Our target was the gamma subunit of sarcosine oxidase from Sphingomonadales.

Target sequence: MPDAPDMPGWCRFDTGLAVAKIHITGGADVPGRLAAALGIDTPAPNRFTGNDDIALAAIAPGEWLLTGSGESVTEAMRRAEGIEDATVLAIDLTHGRTALRLEGPEGRDWLAAFTPLDLRPERLPTGAAVRTRLADIGVFIARTGEAPAFLLIVDQSYASHLRHLLS

The site was a patch of strands and loops, and we approached it with a 71-residue minibinder.

Starting sequence: GYEVYELPVDEETPEVELPKDVFNITLTKKSDDTYTLEAVDANGEKIRAELTKEQAEYIKENYIVTVDYQN

Computed backbone of the complex, before any changes:
Amino acid sequence: MPDAPDMPGWCRFDTGLAVAKIHITGGADVPGRLAAALGIDTPAPNRFTGNDDIALAAIAPGEWLLTGSGESVTEAMRRAEGIEDATVLAIDLTHGRTALRLEGPEGRDWLAAFTPLDLRPERLPTGAAVRTRLADIGVFIARTGEAPAFLLIVDQSYASHLRHLLS
Amino acid sequence: GYEVYELPVDEETPEVELPKDVFNITLTKKSDDTYTLEAVDANGEKIRAELTKEQAEYIKENYIVTVDYQN
Repeated sequence: MPDAPDMPGWCRFDTGLAVAKIHITGGADVPGRLAAALGIDTPAPNRFTGNDDIALAAIAPGEWLLTGSGESVTEAMRRAEGIEDATVLAIDLTHGRTALRLEGPEGRDWLAAFTPLDLRPERLPTGAAVRTRLADIGVFIARTGEAPAFLLIVDQSYASHLRHLLS
Repeated sequence: GYEVYELPVDEETPEVELPKDVFNITLTKKSDDTYTLEAVDANGEKIRAELTKEQAEYIKENYIVTVDYQN
């Protein structure tokens, strides 16, 4: 059984999380139209919005990261691809990404040791979503709760490195 | 490059005005007293500015930033 006996109680891999990237070029009011197609509020730059099923993070101009269950993400990708008068590319990244959830002050303190991102709640509020660094690797970080709580997503090729940083 | 523009900054005030809808603000520390700001605007154009320490602190206090060190 490939358990990680060094895994702290304040973190867990979210192996059921589906991940997709949505890239849109052209068109008017694309952020608002995308959010409307998905039935969620429009995320501001470096923020995420969502509902019970999905979350959508605005990570760069014309580029969003979509997360949720596999069924919900697949449906959301289909709705995004229905947007007219724009070029939409939706790419399922689920098998190329590793997701880690951190909870509580212990998870925050671990994260602070490895990221140059300021994690204070007044600087990284709940709803913030940023591409940045975790040690020497690229990471998506979202603050998901006030307790605090975070979602980290890295390229799958760095999954072993990430696990090593936790030990 | 041609897609990069320099923001005008006033060294005598800490305030730095960024365009509306800016992404991925990174401050790179160059020395004890100087930083480089990089970001991307809503059109995908790169933004770059040279900041004093006080201006960099203003950015840190008002925006989500990644702070890099280059020493």

Think of the site in two parts. Target Pro45, Asn46 and Ala58 through Pro61 met the binder around its second strand. Target Pro116, Arg123, Leu124 and Thr132 met its helix, the following loop and its sixth strand. Every structure and binding effect here was predicted by computation, not measured.

## Variant 1

We began with Asp68Leu in the binder's sixth strand, where aspartate only grazed target Pro116 and Arg133. The substitution was predicted to improve binding, and this became the working design. Leucine settled against Pro116, whose nonpolar ring presumably suited a hydrocarbon better than a carboxylate.

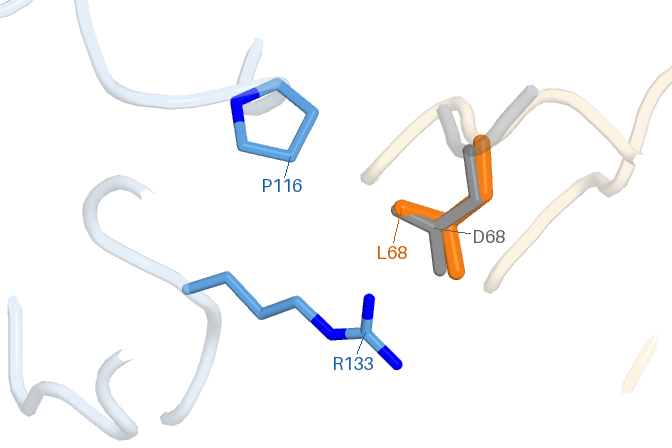
Asp68Leu beside target Pro116 and Arg133, with the old side chain gray, the new one orange and target residues blue. Each close-up shows one of several predicted models, with close polar atoms joined by dashes; the discussion ignores those that don't recur across predictions.

## Variant 2

Next came Val22Lys/Phe23Ile/Asn24Tyr/Thr66Ile. Val22 brushed the target, Phe23 lay against its Pro45 and Ala58 through Pro61, Asn24 hydrogen-bonded to its Asn46 and Ile59, and Thr66 to its Thr132. Predicted engagement waned sharply. No reliable complex emerged, so we could not assign blame.

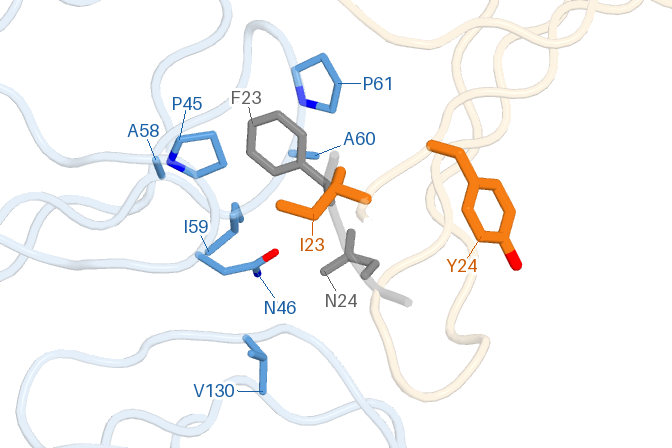
Phe23Ile and Asn24Tyr near target Pro45, Asn46 and Ile59.

## Variant 3

Asp21Ile/Lys60Trp changed a strand residue resting on target Pro45 and a helix residue whose backbone bonded to target Arg123. If tested, it was expected to fall far behind the working design. Its placement was uncertain, leaving the cause open.

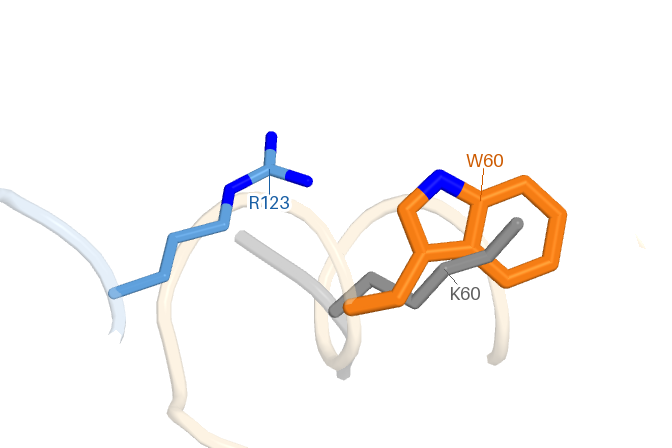
Lys60Trp near target Arg123, overlaid on the earlier design's pose.

## Variant 4

Ala42Trp/Lys60Asp paired that helix position with a loop alanine skimming target Pro61. Predicted affinity diminished versus the working design. Trp42 added little contact, while Asp60 kept the backbone bond but approached target Asp118, so repulsion may have contributed.

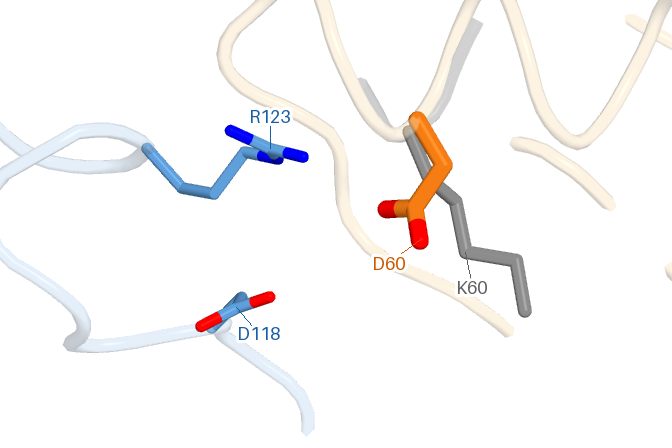
Lys60Asp with target Asp118 and Arg123.

## Variant 5

Val65Ile enlarged a loop residue that lightly touched target Pro116 through Asp118. The modeled complex suggested looser binding. Ile65 gained a backbone hydrogen bond to Asp118, but binder Ile64 left target Leu124, perhaps a poor trade.

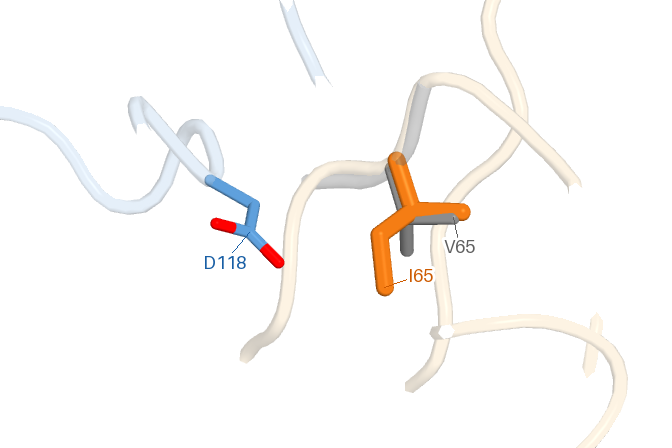
Val65Ile beside target Asp118.

## Variant 6

Phe23Trp/Lys60Glu/Ile64Phe/Thr66Val spanned the site, changing partners of target Pro45, Arg123, Leu124 and Thr132, respectively. Together they were expected to impair binding. Trp23 bonded to the target's Ala58 backbone, Glu60 paired with its Arg123, and Phe64 packed broadly. However, the Thr132 hydrogen bond vanished, as did binder Val67's backbone bond and Leu68's packing with target Pro116, possibly outweighing those gains.

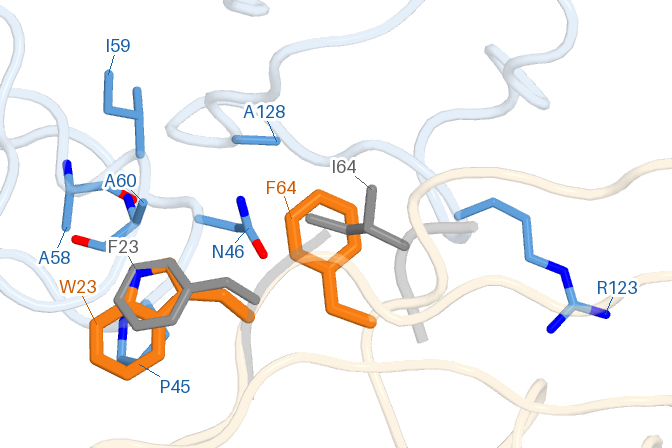
Phe23Trp and Ile64Phe with target Pro45, Ala58, Arg123 and Ala128.

## Variant 7

Asp21Glu/Val67Leu lengthened two strand residues, one against target Pro45, the other bonded backbone to backbone with target Pro116. Predicted engagement intensified, and both substitutions entered the working design. Each kept the same interaction, so their contacts did not explain the gain.

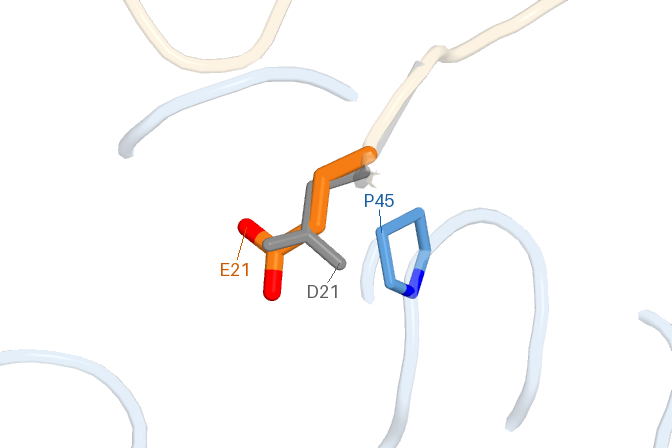
Asp21Glu beside target Pro45.

## Variant 8

Phe23Ile, now alone, replaced the ring lying across target Pro45 and Ala58 through Pro61. It was predicted to finish far behind the working design. No dependable pose was found; a shorter, branched side chain probably could not cover that surface.

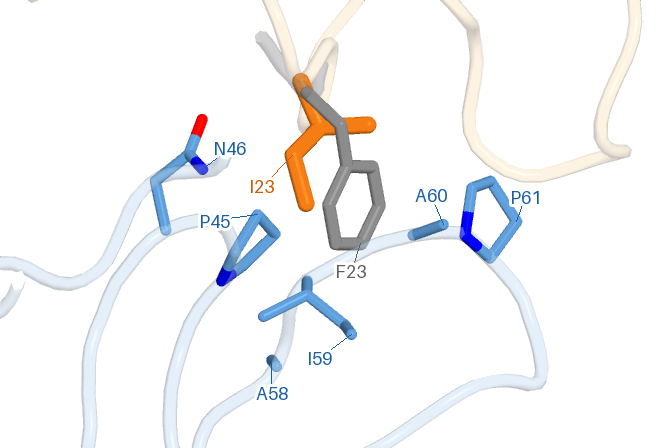
Phe23Ile among target Pro45 and Ala58 through Pro61.

## Variant 9

Leu68Val shortened the side chain resting on target Pro116. Computed affinity diminished greatly. Valine held no stable contact, apparently lacking the reach, and the binder also lost bonds to target Asp118 and Arg120.

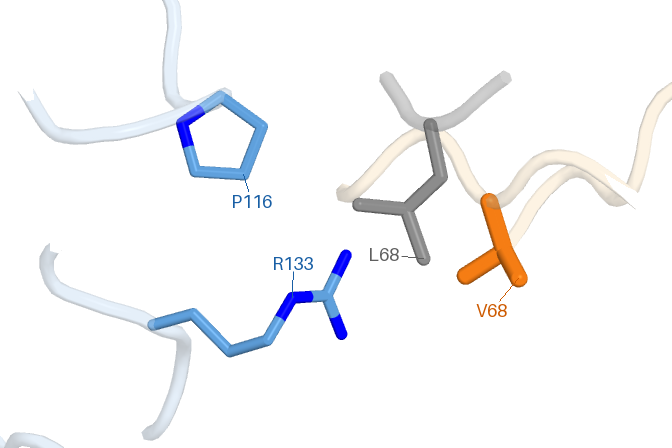
Leu68Val with target Pro116 and Arg133.

## Variant 10

Glu21Asp restored the original residue opposite target Pro45. The modeled complex suggested essentially unchanged binding, and the working design kept glutamate. Aspartate made the same contact, pointing to Val67Leu as the source of the earlier pair's gain.

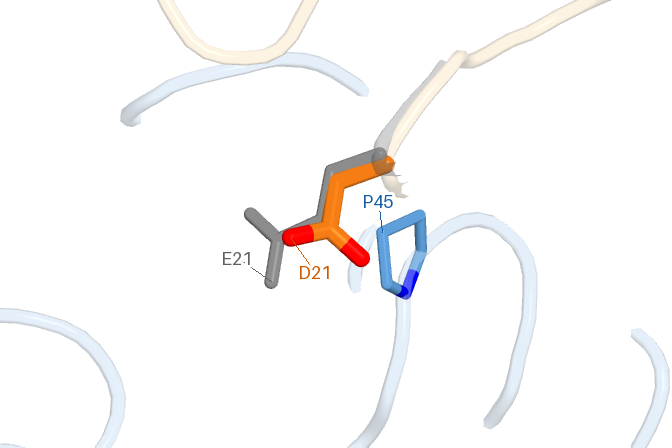
Glu21Asp beside target Pro45.

## Variant 11

In Val4Thr/Phe23Tyr/Thr34Glu/Ala42Gly, binder Val4 and Thr34 had lacked lasting target contacts, Phe23 had covered the target's Pro45 patch, and Ala42 had grazed its Pro61. The combination was predicted to improve binding and became the working design. Tyr23 retained the ring's contacts except target Ala58. Binder Asn24 lost its hydrogen bonds, while the Val22 backbone picked up target Asn46. No single substitution could yet take credit.

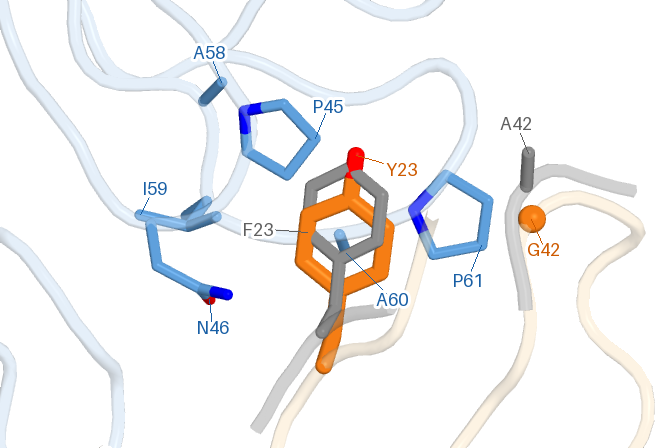
Phe23Tyr and Ala42Gly near target Pro45, Asn46 and Pro61.

## Variant 12

Tyr23Phe/Ile64Trp removed that ring's hydroxyl and enlarged the loop residue against target Leu124 and Val130. Modeled engagement waned steeply. No convincing complex formed; tryptophan may have been too bulky, though it was never tried alone.

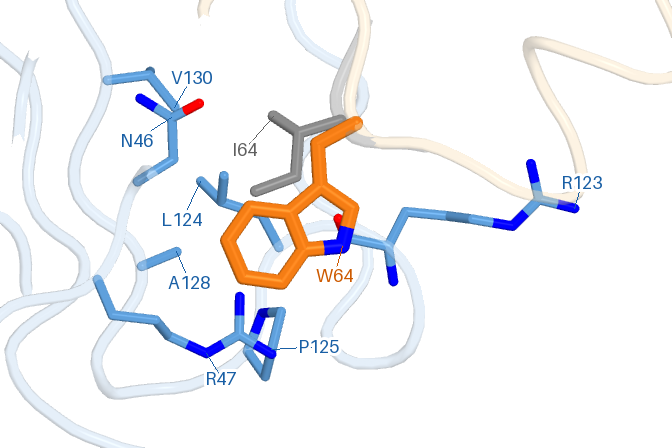
Ile64Trp among target Arg123, Leu124 and Val130.

## Variant 13

Glu21Lys/Leu67Val reversed a charge beside target Pro45 and shortened the residue backbone-bonded to target Pro116. If tested, it was expected to trail the working design. Both contacts survived. Losing Leu67 was a plausible cause, given the earlier comparison, but lysine could have contributed.

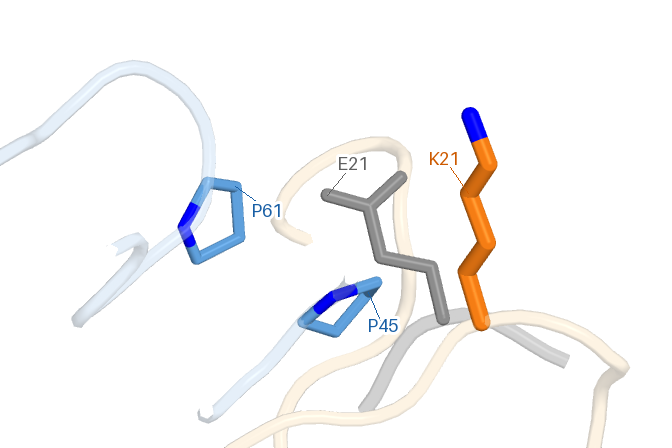
Glu21Lys with target Pro45 and Pro61.

## Variant 14

Tyr23Phe alone changed the ring spanning target Pro45 and Ile59 through Pro61. Predicted affinity diminished. Phenylalanine regained target Ala58 and binder Asn24 recovered its bonds, but the binder lost Val22's link to target Asn46 and its hold on target Arg120. The hydroxyl therefore seemed useful, perhaps through how it seated the binder.

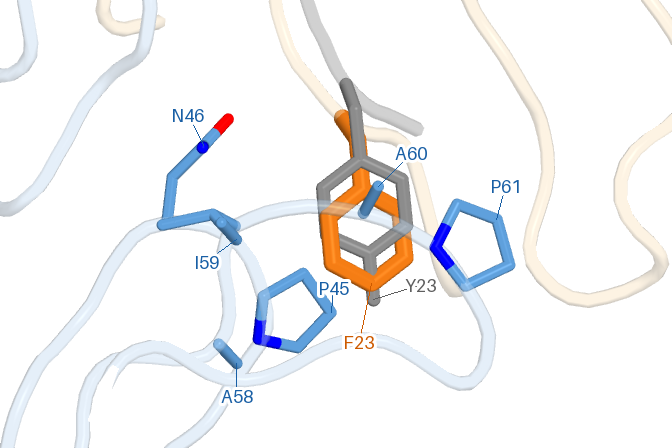
Tyr23Phe with target Pro45, Asn46 and Ala58.

## Variant 15

Tyr23Phe/Gly42Glu repeated that substitution and replaced the glycine skimming target Pro61. The modeled complex suggested much looser binding. Glu42 made only marginal contact. Since Tyr23Phe alone cost less, glutamate apparently added a penalty, which its contacts did not explain.

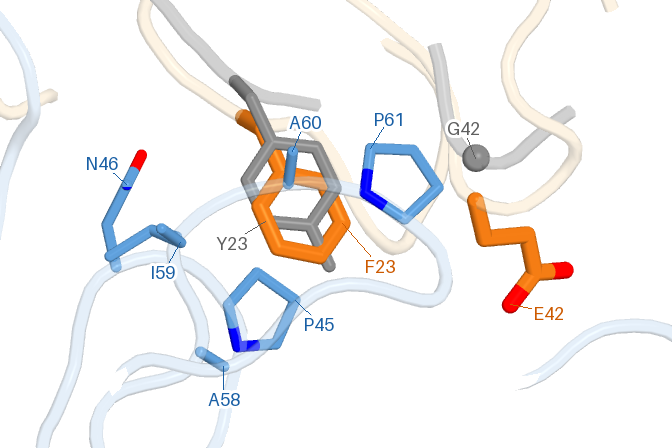
Tyr23Phe/Gly42Glu near target Pro45 and Pro61.

## Variant 16

Glu61Ser removed a helix glutamate that formed a salt bridge with target Arg120 and a backbone bond with target Arg123. It was predicted to impair binding severely. Serine merely brushed Arg123, and binder Lys60 also released Arg120. The long acidic side chain likely anchored the helix beside these arginines.

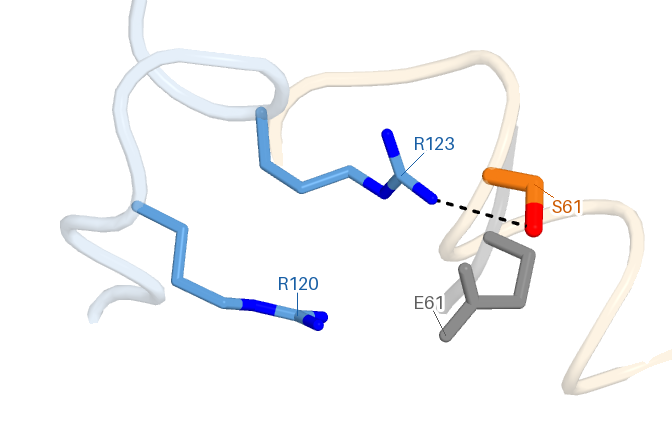
Glu61Ser with target Arg120 and Arg123.

## Variant 17

Glu21Leu/Asp41Trp/Gly42Leu/Leu68Ile changed a partner of target Pro45, two residues grazing its Pro61, and the leucine against its Pro116 and Arg133. Predicted engagement waned markedly. The first three gained no contacts, while Ile68 lost Pro116 and scarcely reached Arg133. That echoed valine there, although the other substitutions may have shared responsibility.

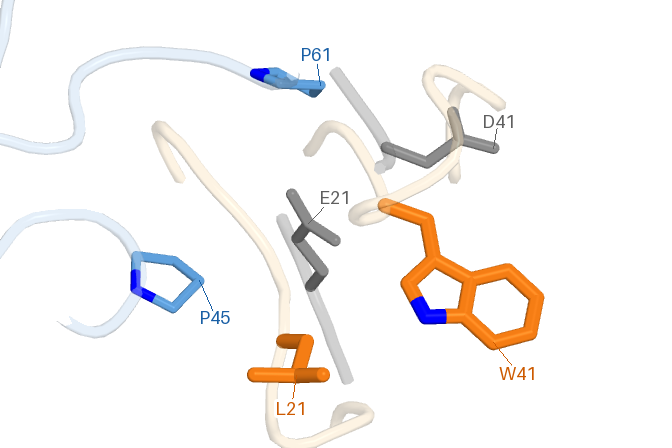
Glu21Leu and Asp41Trp near target Pro45 and Pro61.

## Variant 18

Thr66Ile replaced a strand threonine that touched target Pro116 and hydrogen-bonded to target Thr132. It was predicted to come out behind the working design. Isoleucine packed against both, plus target Val130, but the hydrogen bond disappeared, along with the binder's links to target Arg120. Extra packing apparently could not replace them.

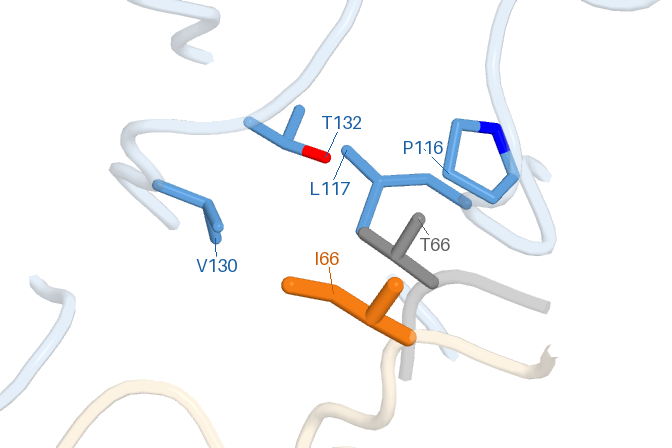
Thr66Ile among target Pro116, Val130 and Thr132.

## What the target favored

The best design was variant 11, carrying Val4Thr/Asp21Glu/Phe23Tyr/Thr34Glu/Ala42Gly/Val67Leu/Asp68Leu. It was predicted to bind far better than the start, with a confidently modeled interface.

Final sequence: GYETYELPVDEETPEVELPKEVYNITLTKKSDDEYTLEAVDGNGEKIRAELTKEQAEYIKENYIVTLLYQN

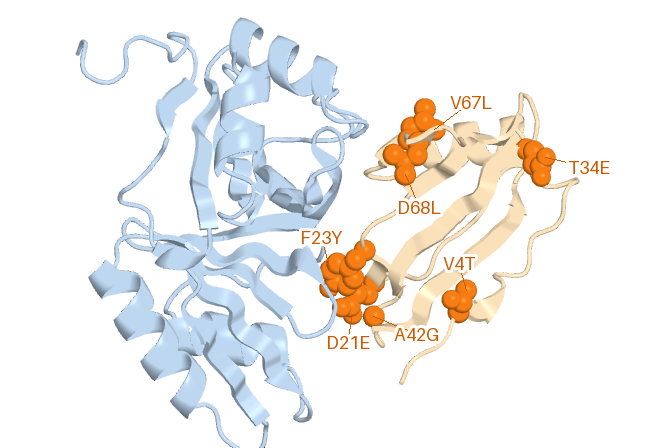
The final complex, with the target pale blue, the binder pale orange and side chains changed from the start as orange spheres.

So what should we take away? The predictions favored an aromatic ring at binder position 23, preferably tyrosine, across target Pro45 and Pro61, and glutamate at 61 facing target Arg120. Along the binder's sixth strand, they favored threonine at 66 to hydrogen-bond with target Thr132, probably leucine at 67, and leucine at 68 to reach target Pro116. Binder position 21 accepted either acidic residue.

They disfavored beta-branched side chains at binder positions 23 and 68, isoleucine at 65 or 66, and serine at 61. Less certainly, since these came in combinations, they disfavored larger residues at 42, acids at 60 and aromatics at 64. Several variants gained contacts yet lost predicted affinity, so preserving the existing hold on both parts of the site appeared to matter more than adding to it.